# Nanobody replacements against a START-like domain protein

The target is a START-like domain-containing protein from Bacteroidales.

Target sequence: MTKEKFHIEYDMRNTPVAMLWSYISTAYGLKEWFADNARQTGKEVVLDWNGVEQTVQIVAIRTDKFVRYHWAEENDKSYFELRISQSELTDGTMLTVTDFAEPDDVEEAKDLWNYQIETLQRILGCV

Starting nanobody, numbered sequentially rather than by an antibody scheme: EVQLVESGGGLVQAGGSLRLSCVASGIGSILLVAAWYRQPPGNERDWVATIVGTLKTYADSVKGRFTVSRDNAKNTLYLQMNSLEPEDTATYYCWDILRNIWGQGTLVTVSS

Co-folded model of the target and the binder:
């Protein structure tokens, strides 16, 4: 079954790029908003929620620009991507999420990202 | 506080289908990281399926027959069970992993 690629843009306000980068690209950052705990070995990040572990693999990364993660359990080439950019209109920091989901799941996937990014925004003082 | 209530269990003949529901209630009740487990009579609780964001994973024994899904508007986790076999007989529990909260369970009995 073919997954659909989708994008969501989030306004991160005046968050410094380096700060946002540290939260999206490291286990130390991810454990603050994406998982209860995280540890990294090489290109693998093991995410933990109450003892339930899932592994993501870093498949592409460019410091202060973007990171792509692949769920190790997925047998396809799908990924999710967290990309930092600056708004030309406001010079504010933007975060773009790219992900893949089956067409019937896309709206649910967007709702889940909205929930998680809201947590990140609260931590960073964007809300 | 968040509470989980499973429903949809019952008696079904082998080859049949059931859909279980797990409704989360309370403030902040979205089921971001959740799972289904089952406890066959006289046995330990076995993992059935997990949903983490958009990632869905299944035990080998149910793969291809069971599907986990959610409806965020209703704060509900579903387990669609097809091609049921007598060995699927168990009490089925949903688990909000993030909050470490279990539901009370719903009994599924599959007759031969």
């Amino acid at each position: 079954m073919t997954k659909e690629k989708f994008h969501i843009e989030y306004d991160m306000r005046n968050t410094p790029v380096a700060m946002l980068w540290s939260y999206i690209s490291t286990a130390y950052g991810l454990k603050e908003w994406f998982a209860d705990n995280a540890r990294q070995t090489g290109k693998e990040v093991v995410l933990d929620w109450n003892g339930v572990e899932q592994t993501v693999q870093i498949v592409a990364i460019r410091t202060d620009k973007f990171v792509r993660y692949h769920w190790a359990e997925e047998n396809d080439k799908s990924y999710f991507e967290l990309r930092i950019s600056q708004s030309e209109l406001t010079d504010g920091t933007m975060l773009t999420v790219t992900d893949f989901a089956e067409p019937d799941d896309v709206e649910e996937a967007k709702d889940l990202w909205n929930y998680q990014i809201e947590t990140l925004q609260r931590i960073l003082g964007c809300v | 506080e968040v509470q989980l209530v499973e429903s949809g269990g019952g008696l079904v003949q082998a080859g049949g289908s059931l859909r279980l529901s797990c409704v989360a209630s309370g403030i902040g009740s979205i089921l971001l990281v959740a799972a289904w487990y089952r406890q066959p009579p006289g046995n330990e609780r076995d993992w059935v399926a997990t949903i983490v964001g958009t990632l869905k994973t299944y035990a080998d024994s149910v793969k291809g027959r069971f599907t986990v899904s959610r409806d965020n508007a209703k704060n509900t986790l579903y387990l669609q069970m097809n091609s049921l076999e007598p060995e699927d007989t168990a009490t089925y529990y949903c688990w909000d992993i993030l909050r470490n909260i279990w539901g009370q369970g719903t009994l599924v009995t599959v007759s031969s």

All structures and binding outcomes here are computed predictions, with no affinity measurements behind them.

## Round 1

The starting nanobody is the first incumbent, the design to beat. Its L32 (CDR1) rests on target L112, Y115 and Q116, its L55 (CDR2) meets target Q54, W71 and E74, and its L98 and R99 (CDR3) only graze the target. What does L32F/L55I/L98A/R99K do?

Prediction: Computed binding is about level, and the incumbent stays. Binder F32 trades target Y115 for W49, I55 loses target Q54, and A98 makes a backbone hydrogen bond to target N50. Framework N72 lets go of target E108 in part, so gains and losses may cancel.

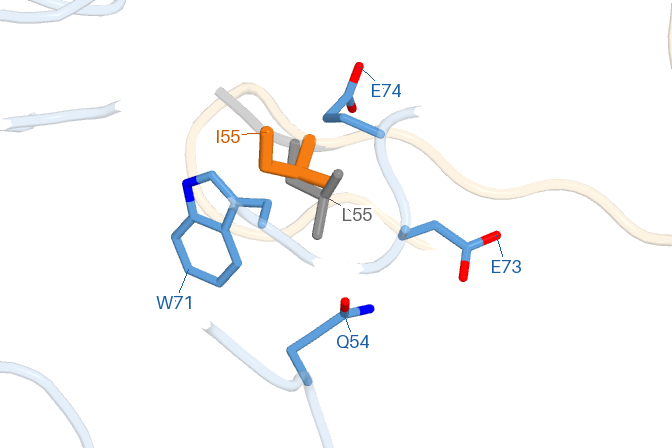
L55I beside target Q54, W71, E73 and E74, with the old side chain gray, the new one orange and target residues blue. Throughout, dashed lines are the polar contacts of just the one model drawn; the discussion ignores those that don't recur across predictions.

## Round 2

Binder V33 (CDR1) touches target W49, L55 lies against target W71, I97 (CDR3) covers target W49, N50 and V52, and N100 (CDR3) brushes target N50. How does V33I/L55T/I97M/N100R fare?

Prediction: The set is predicted to diminish binding greatly, and the variant cannot be placed reliably on the target. Threonine offers W71 less nonpolar surface than leucine, which may contribute, but no single replacement can be blamed.

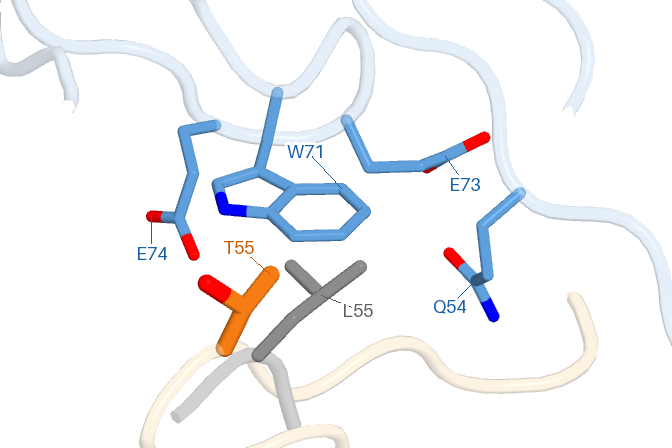
L55T with target Q54, W71, E73 and E74.

## Round 3

Binder V33 sits against target W49, and T54 (CDR2) against A109 in the target's helix. What follows from enlarging both with V33I/T54F?

Prediction: Computed binding goes down. Both residues keep their partners, and binder N72 gains a hydrogen bond to target D111, so the contacts do not explain the decline. The larger side chains may simply fit less comfortably.

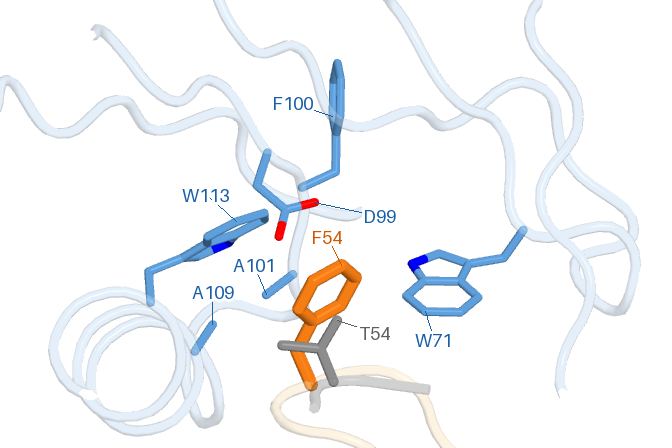
T54F among target W71, D99, F100, A101, A109 and W113.

## Round 4

Binder L55 contacts target Q54, W71 and E74, while N100 hardly reaches target N50. What is the effect of L55W/N100S?

Prediction: Computed binding drops sharply, with no dependable model of the complex. Tryptophan's fused rings may be too broad for this site, although the serine could share responsibility.

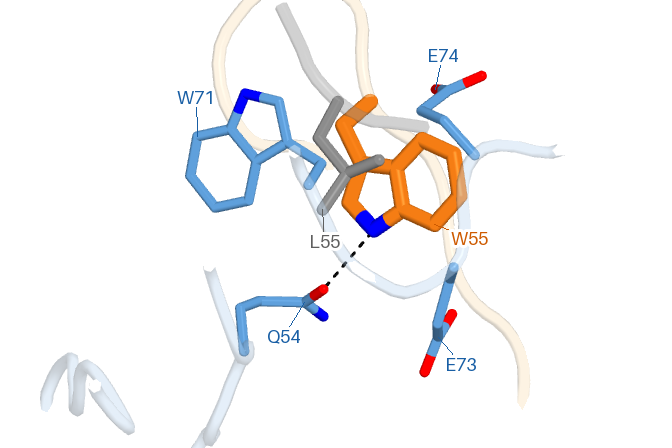
L55W near target Q54, W71, E73 and E74.

## Round 5

Binder G53 (CDR2) has only glancing contact with target L112, as does R99 with target Y115. How does G53D/R99S compare with the incumbent?

Prediction: Computed binding is essentially unchanged, and the variant is not kept. Binder S99 has no consistent partner, while D53 skims target F34, W71, L112, W113 and Q116. A short, charged side chain probably gains little from such nonpolar surroundings.

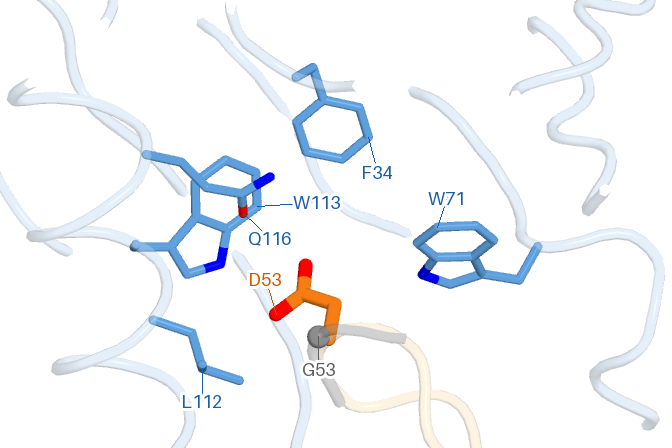
G53D with target F34, W71, L112, W113 and Q116.

## Round 6

Binder I30 (CDR1) leans on target L112 and Y115, and binder V52 (CDR2) on target W49 and W71. Binder I97 covers target W49, N50 and V52, with N100 at the edge of N50. What does I30F/V52I/I97F/N100S bring?

Prediction: These replacements are predicted to diminish binding. Binder I52 retains both tryptophans, but F30 and S100 lack steady contact, and F97 loses target V52 and the backbone hydrogen bond to N50. Binder N72 also loses a hydrogen bond to target E108. Rigid rings may suit positions 30 and 97 less well than aliphatic chains.

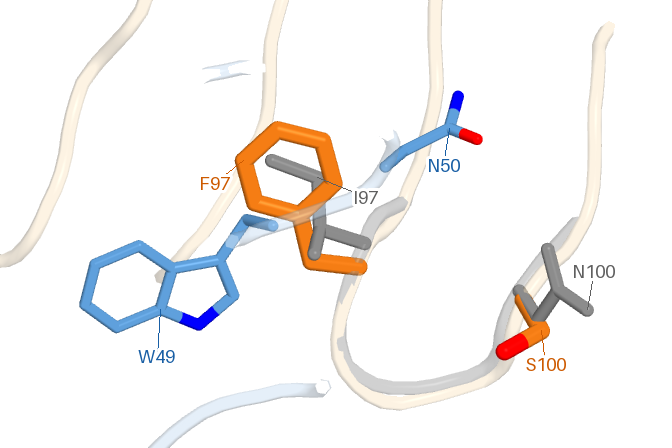
I97F and N100S near target W49 and N50, with the old binder laid onto the new pose.

## Round 7

Binder I30 meets target L112 and Y115, V52 meets target W49 and W71, L55 also meets W71, and R99 grazes target Y115. What happens with I30Y/V52K/L55W/R99V?

Prediction: Computed binding goes far down, and the variant's position on the target is uncertain. Burying a lysine charge against tryptophans could be costly, and W55 again appears in a poorly placed design, but their effects cannot be separated.

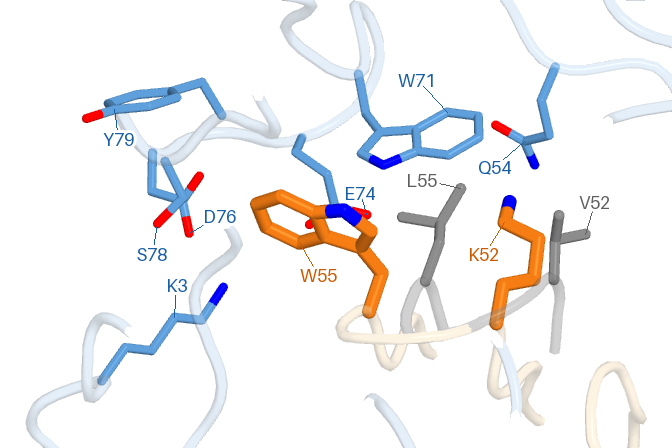
L55W and V52K with target K3, Q54, W71, E74, D76, S78 and Y79.

## Round 8

Binder N100 makes only marginal contact with target N50. Does N100V alone matter?

Prediction: It is predicted to diminish binding. Valine brushes N50 just as lightly, so the contacts give no explanation. This edge position may prefer a polar side chain, or valine may alter the shape of CDR3.

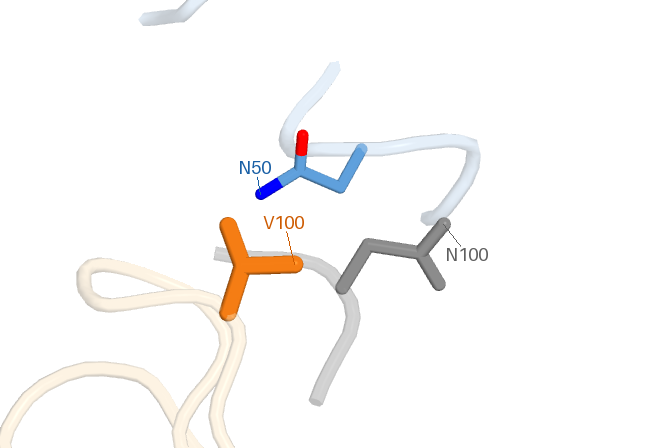
N100V beside target N50.

## Round 9

Binder I30 and L32 share target L112 and Y115, binder V52 lies against target W49 and W71, and K56 (CDR2) forms a salt bridge with target D105. What does I30E/L32V/V52T/K56R do?

Prediction: A large fall in computed binding comes with no trustworthy bound arrangement. Arginine preserves the positive charge, but the other replacements shrink nonpolar side chains or make them polar, plausibly weakening the hydrophobic contact.

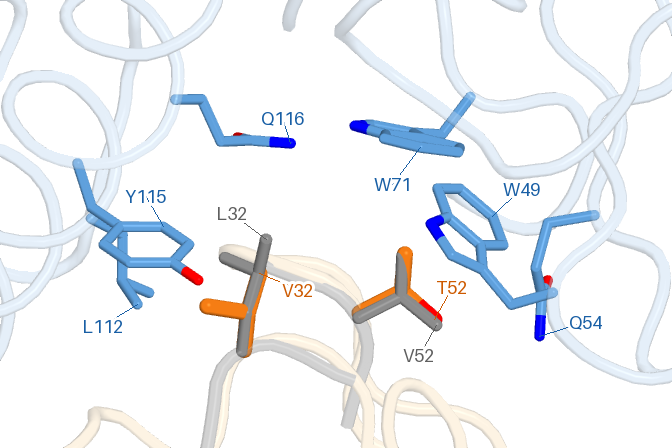
L32V and V52T with target W49, Q54, W71, L112, Y115 and Q116.

## Round 10

Binder T54 touches target A109, and K56 pairs with target D105. How does T54Y/K56N turn out?

Prediction: The pair is predicted to diminish binding severely, leaving the binder's placement unresolved. Asparagine cannot form the salt bridge, and tyrosine may crowd position 54, where phenylalanine also appears in a losing design.

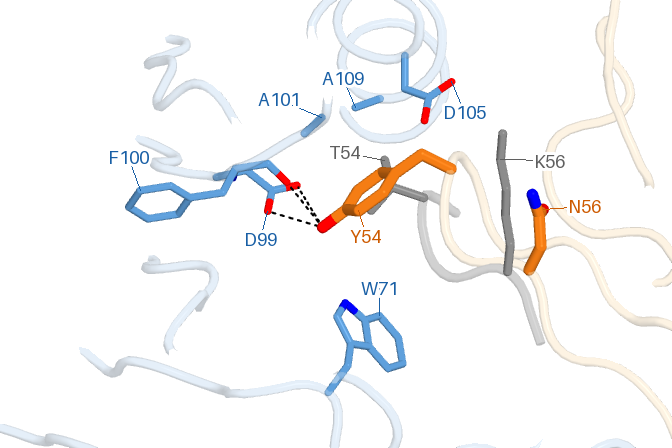
T54Y and K56N with target W71, D99, F100, A101, D105 and A109.

## Round 11

Binder L55 contacts target Q54, W71 and E74, while L98 skims target D36 and W49. What comes of L55Y/L98Q?

Prediction: Computed binding goes up, and this variant becomes the incumbent. Binder Y55 keeps leucine's partners, and Q98 settles against target W49 with a backbone hydrogen bond to N50. Binder T54 gains target E108 as T57 loosens from target E73. Tyrosine's ring and hydroxyl plausibly suit a mixed aromatic and polar patch, though this round cannot apportion credit.

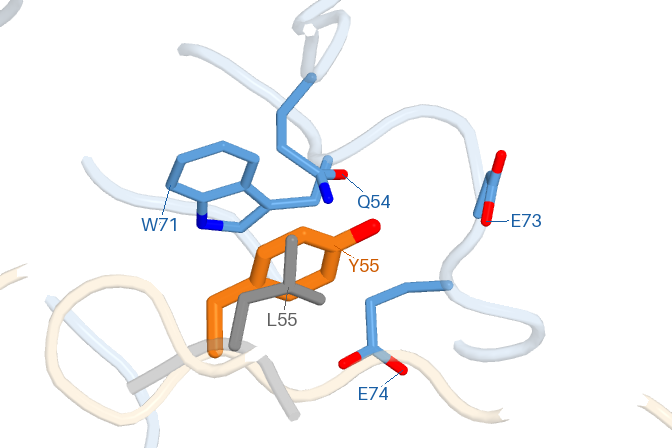
L55Y with target Q54, W71, E73 and E74.

## Round 12

Binder T57 (CDR2) now only brushes target Q54 and E73. Binder I97 rests on target W49 and V52 and hydrogen-bonds through its backbone to N50. What does T57Q/I97Q change?

Prediction: Computed binding goes down despite new hydrogen bonds from binder Q57 to target Q54, Q97 to the target W49 backbone, and T54 to target D99. Binder T54 slips off target D105 and E108, and framework R70 off E108. The bonds may not repay the cost of burying a polar amide at 97.

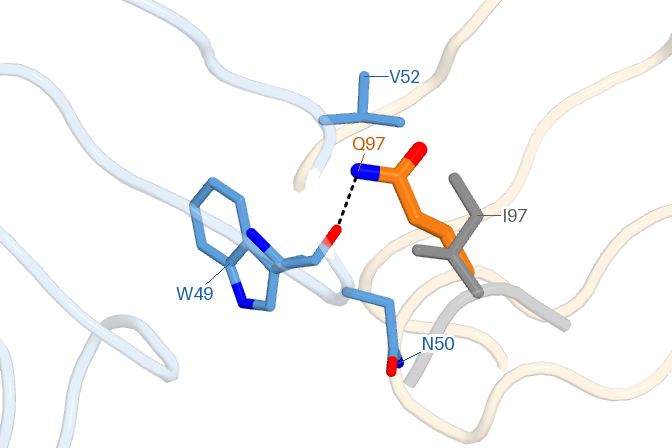
I97Q against target W49, N50 and V52.

## Round 13

Binder I30 lies on target L112 and Y115. Binder G53, T57 and N100 lightly touch target L112, Q54 and N50, respectively. What is the result of I30L/G53M/T57E/N100D?

Prediction: The combination is predicted to boost binding and becomes the incumbent. Binder L30 keeps its partners, and M53 nestles against target F34, L112, W113 and Q116. Binder E57 hydrogen-bonds to target Q54, D100 to target N50, and T54 to target D99. Similar bonds at 54 and 57 accompany the decline in round 12, so methionine filling a nonpolar space is an attractive explanation, though it is not tested alone.

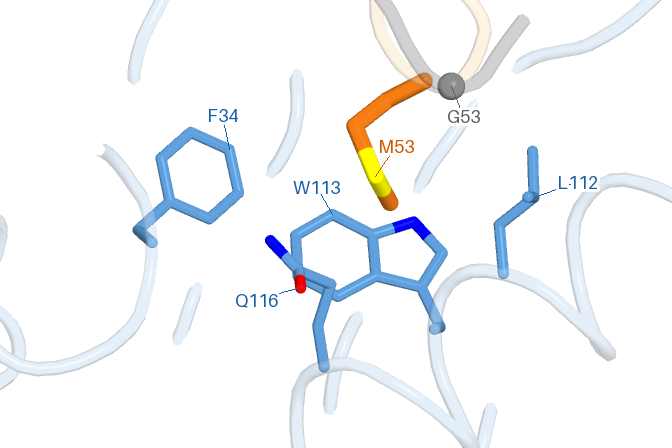
G53M among target F34, L112, W113 and Q116.

## Round 14

In the incumbent, Y55 spans target Q54, W71, E73 and E74. What happens when Y55L restores the original residue?

Prediction: Computed binding goes down. Leucine misses target E73, binder M53 exchanges target L112 and W113 for W49 and W71, and binder L32 loses L112. This single replacement shows that tyrosine contributes here, perhaps partly by holding its neighbors against the helix.

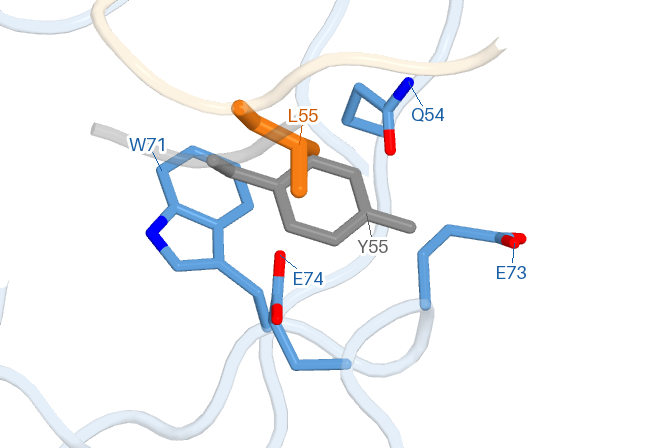
Y55L with target Q54, W71, E73 and E74.

## Round 15

Binder Y55 still covers target Q54, W71, E73 and E74. How does the beta-branched alternative, Y55I, compare?

Prediction: Isoleucine is also predicted to diminish binding. It loses target Q54, binder V52 loses target W71, and M53 again leaves target L112 and W113. Hydrophobicity alone seems insufficient at 55, where tyrosine's shape and reach probably matter.

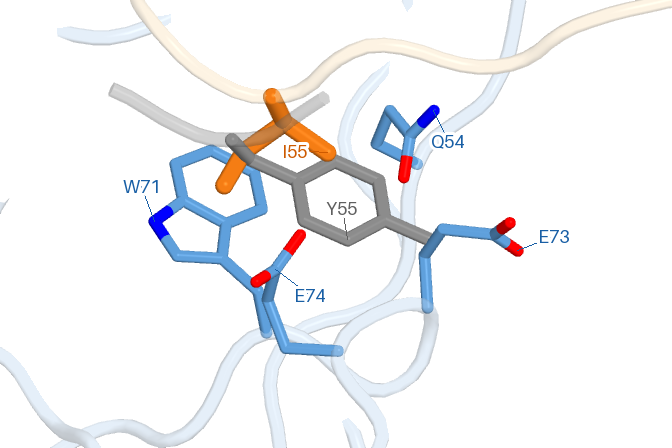
Y55I beside target Q54, W71, E73 and E74.

## Round 16

Binder V33, I97 and Q98 all contact target W49, and binder T50 (CDR2) grazes target Q54. What does V33I/T50L/I97Y/Q98Y do?

Prediction: Computed binding falls steeply, and no bound geometry can be trusted. Every replacement adds bulk, so crowding around target W49 is a plausible but unconfirmed cause.

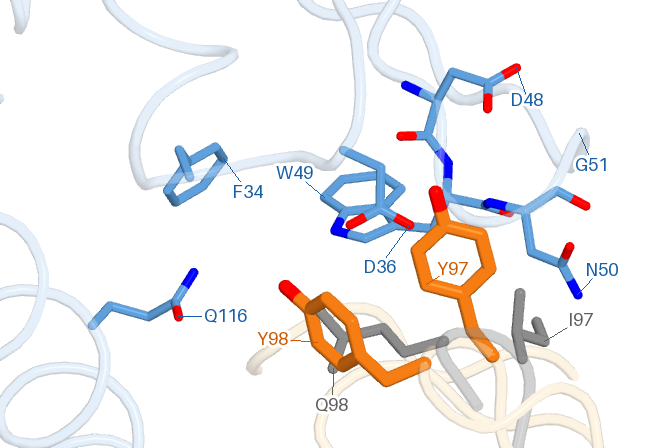
I97Y and Q98Y near target F34, D36, D48, W49, N50, G51 and Q116, with the variant laid onto the earlier design's pose.

## Round 17

Binder L31 (CDR1) has no consistent contact with the target. What is the effect of L31F?

Prediction: Computed binding goes up, giving a new incumbent. Phenylalanine only skims target L112. Binder Q98 gives up target W49 and regains its backbone hydrogen bond to N50, while D100 loses its hold on N50. These contacts do not explain the gain, and the ring may instead support the shape of CDR1.

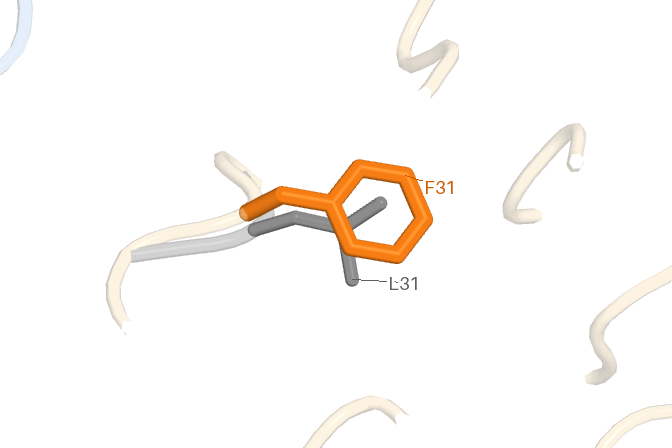
L31F, with no target residue close enough to be drawn.

## Round 18

Binder L32 now rests on target Q116, and R99 just reaches target N50. How does L32N/R99V fare?

Prediction: The pair is predicted to diminish binding. Binder N32 merely brushes target L112 and Q116, and V99 remains peripheral. Binder Q98 recovers target W49, but N72 loses a hydrogen bond to target D111. Since other replacements at 99 appear in level designs, lost nonpolar contact at 32 is the likelier cause.

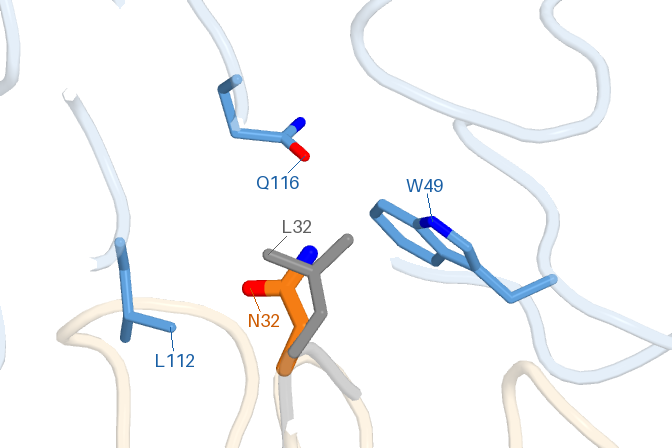
L32N with target W49, L112 and Q116.

## Round 19

Binder V52 sits against target W49 and W71. What follows from V52G?

Prediction: Computed binding goes down sharply, and the incumbent stays. Glycine loses both tryptophans and only grazes target L112. Binder Q98 loses its backbone bond to target N50, and E57 comes close to the like-charged target E73. Removing valine probably leaves a cavity and loosens CDR2.

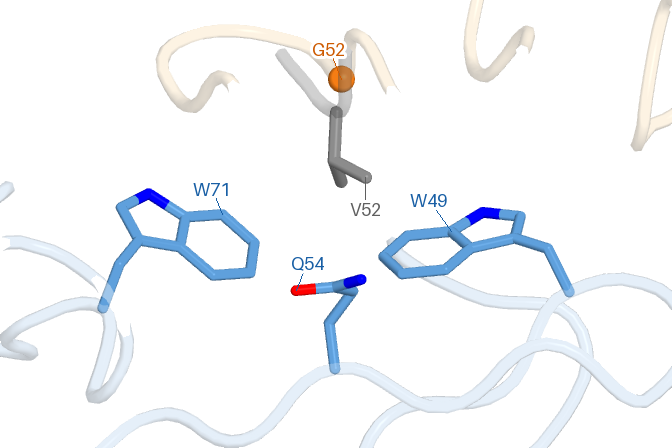
V52G near target W49, Q54 and W71.

## What this target wants from a binder

The best design is the incumbent from round 17, carrying I30L/L31F/G53M/L55Y/T57E/L98Q/N100D. Its interface is confidently modelled, and its predicted binding is far stronger than that of the start.

Final nanobody: EVQLVESGGGLVQAGGSLRLSCVASGIGSLFLVAAWYRQPPGNERDWVATIVMTYKEYADSVKGRFTVSRDNAKNTLYLQMNSLEPEDTATYYCWDIQRDIWGQGTLVTVSS

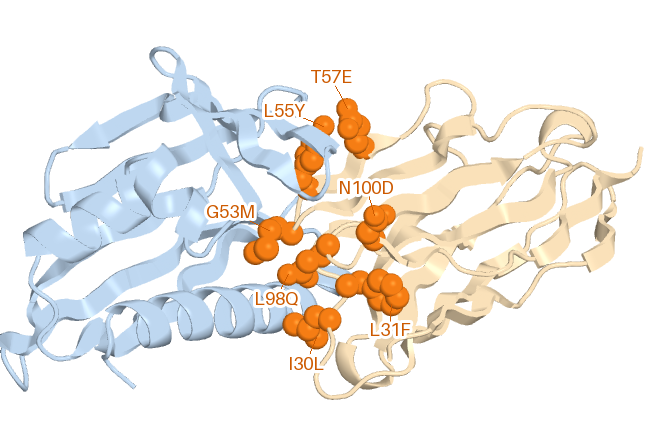
The final complex, with the target pale blue, the binder pale orange and side chains that differ from the start as orange spheres.

The predictions favor close-fitting nonpolar side chains against the target's tryptophans and helix. Single replacements give the clearest support for binder V52 against target W49 and W71, for Y55 across target Q54, W71, E73 and E74, and for F31, whose effect may be indirect. Evidence from combined replacements favors M53 against target F34, L112 and W113, leucines at 30 and 32 along the helix, and V33 and I97 on target W49.

Polar contacts complete the favored interface. Binder K56 forms salt bridges with target E102 and D105, while hydrogen bonds join binder T54 to target D99, E57 to target Q54, N72 to target E108 and D111, and the backbones of I97 and Q98 to target N50.

The predictions disfavor glycine at binder position 52, leucine or isoleucine in place of Y55, and valine in place of N100. Less certainly, they argue against tryptophan at 55, aromatic rings at 30, 54 and 97, polar residues in the nonpolar contacts, and losing the positive charge at 56.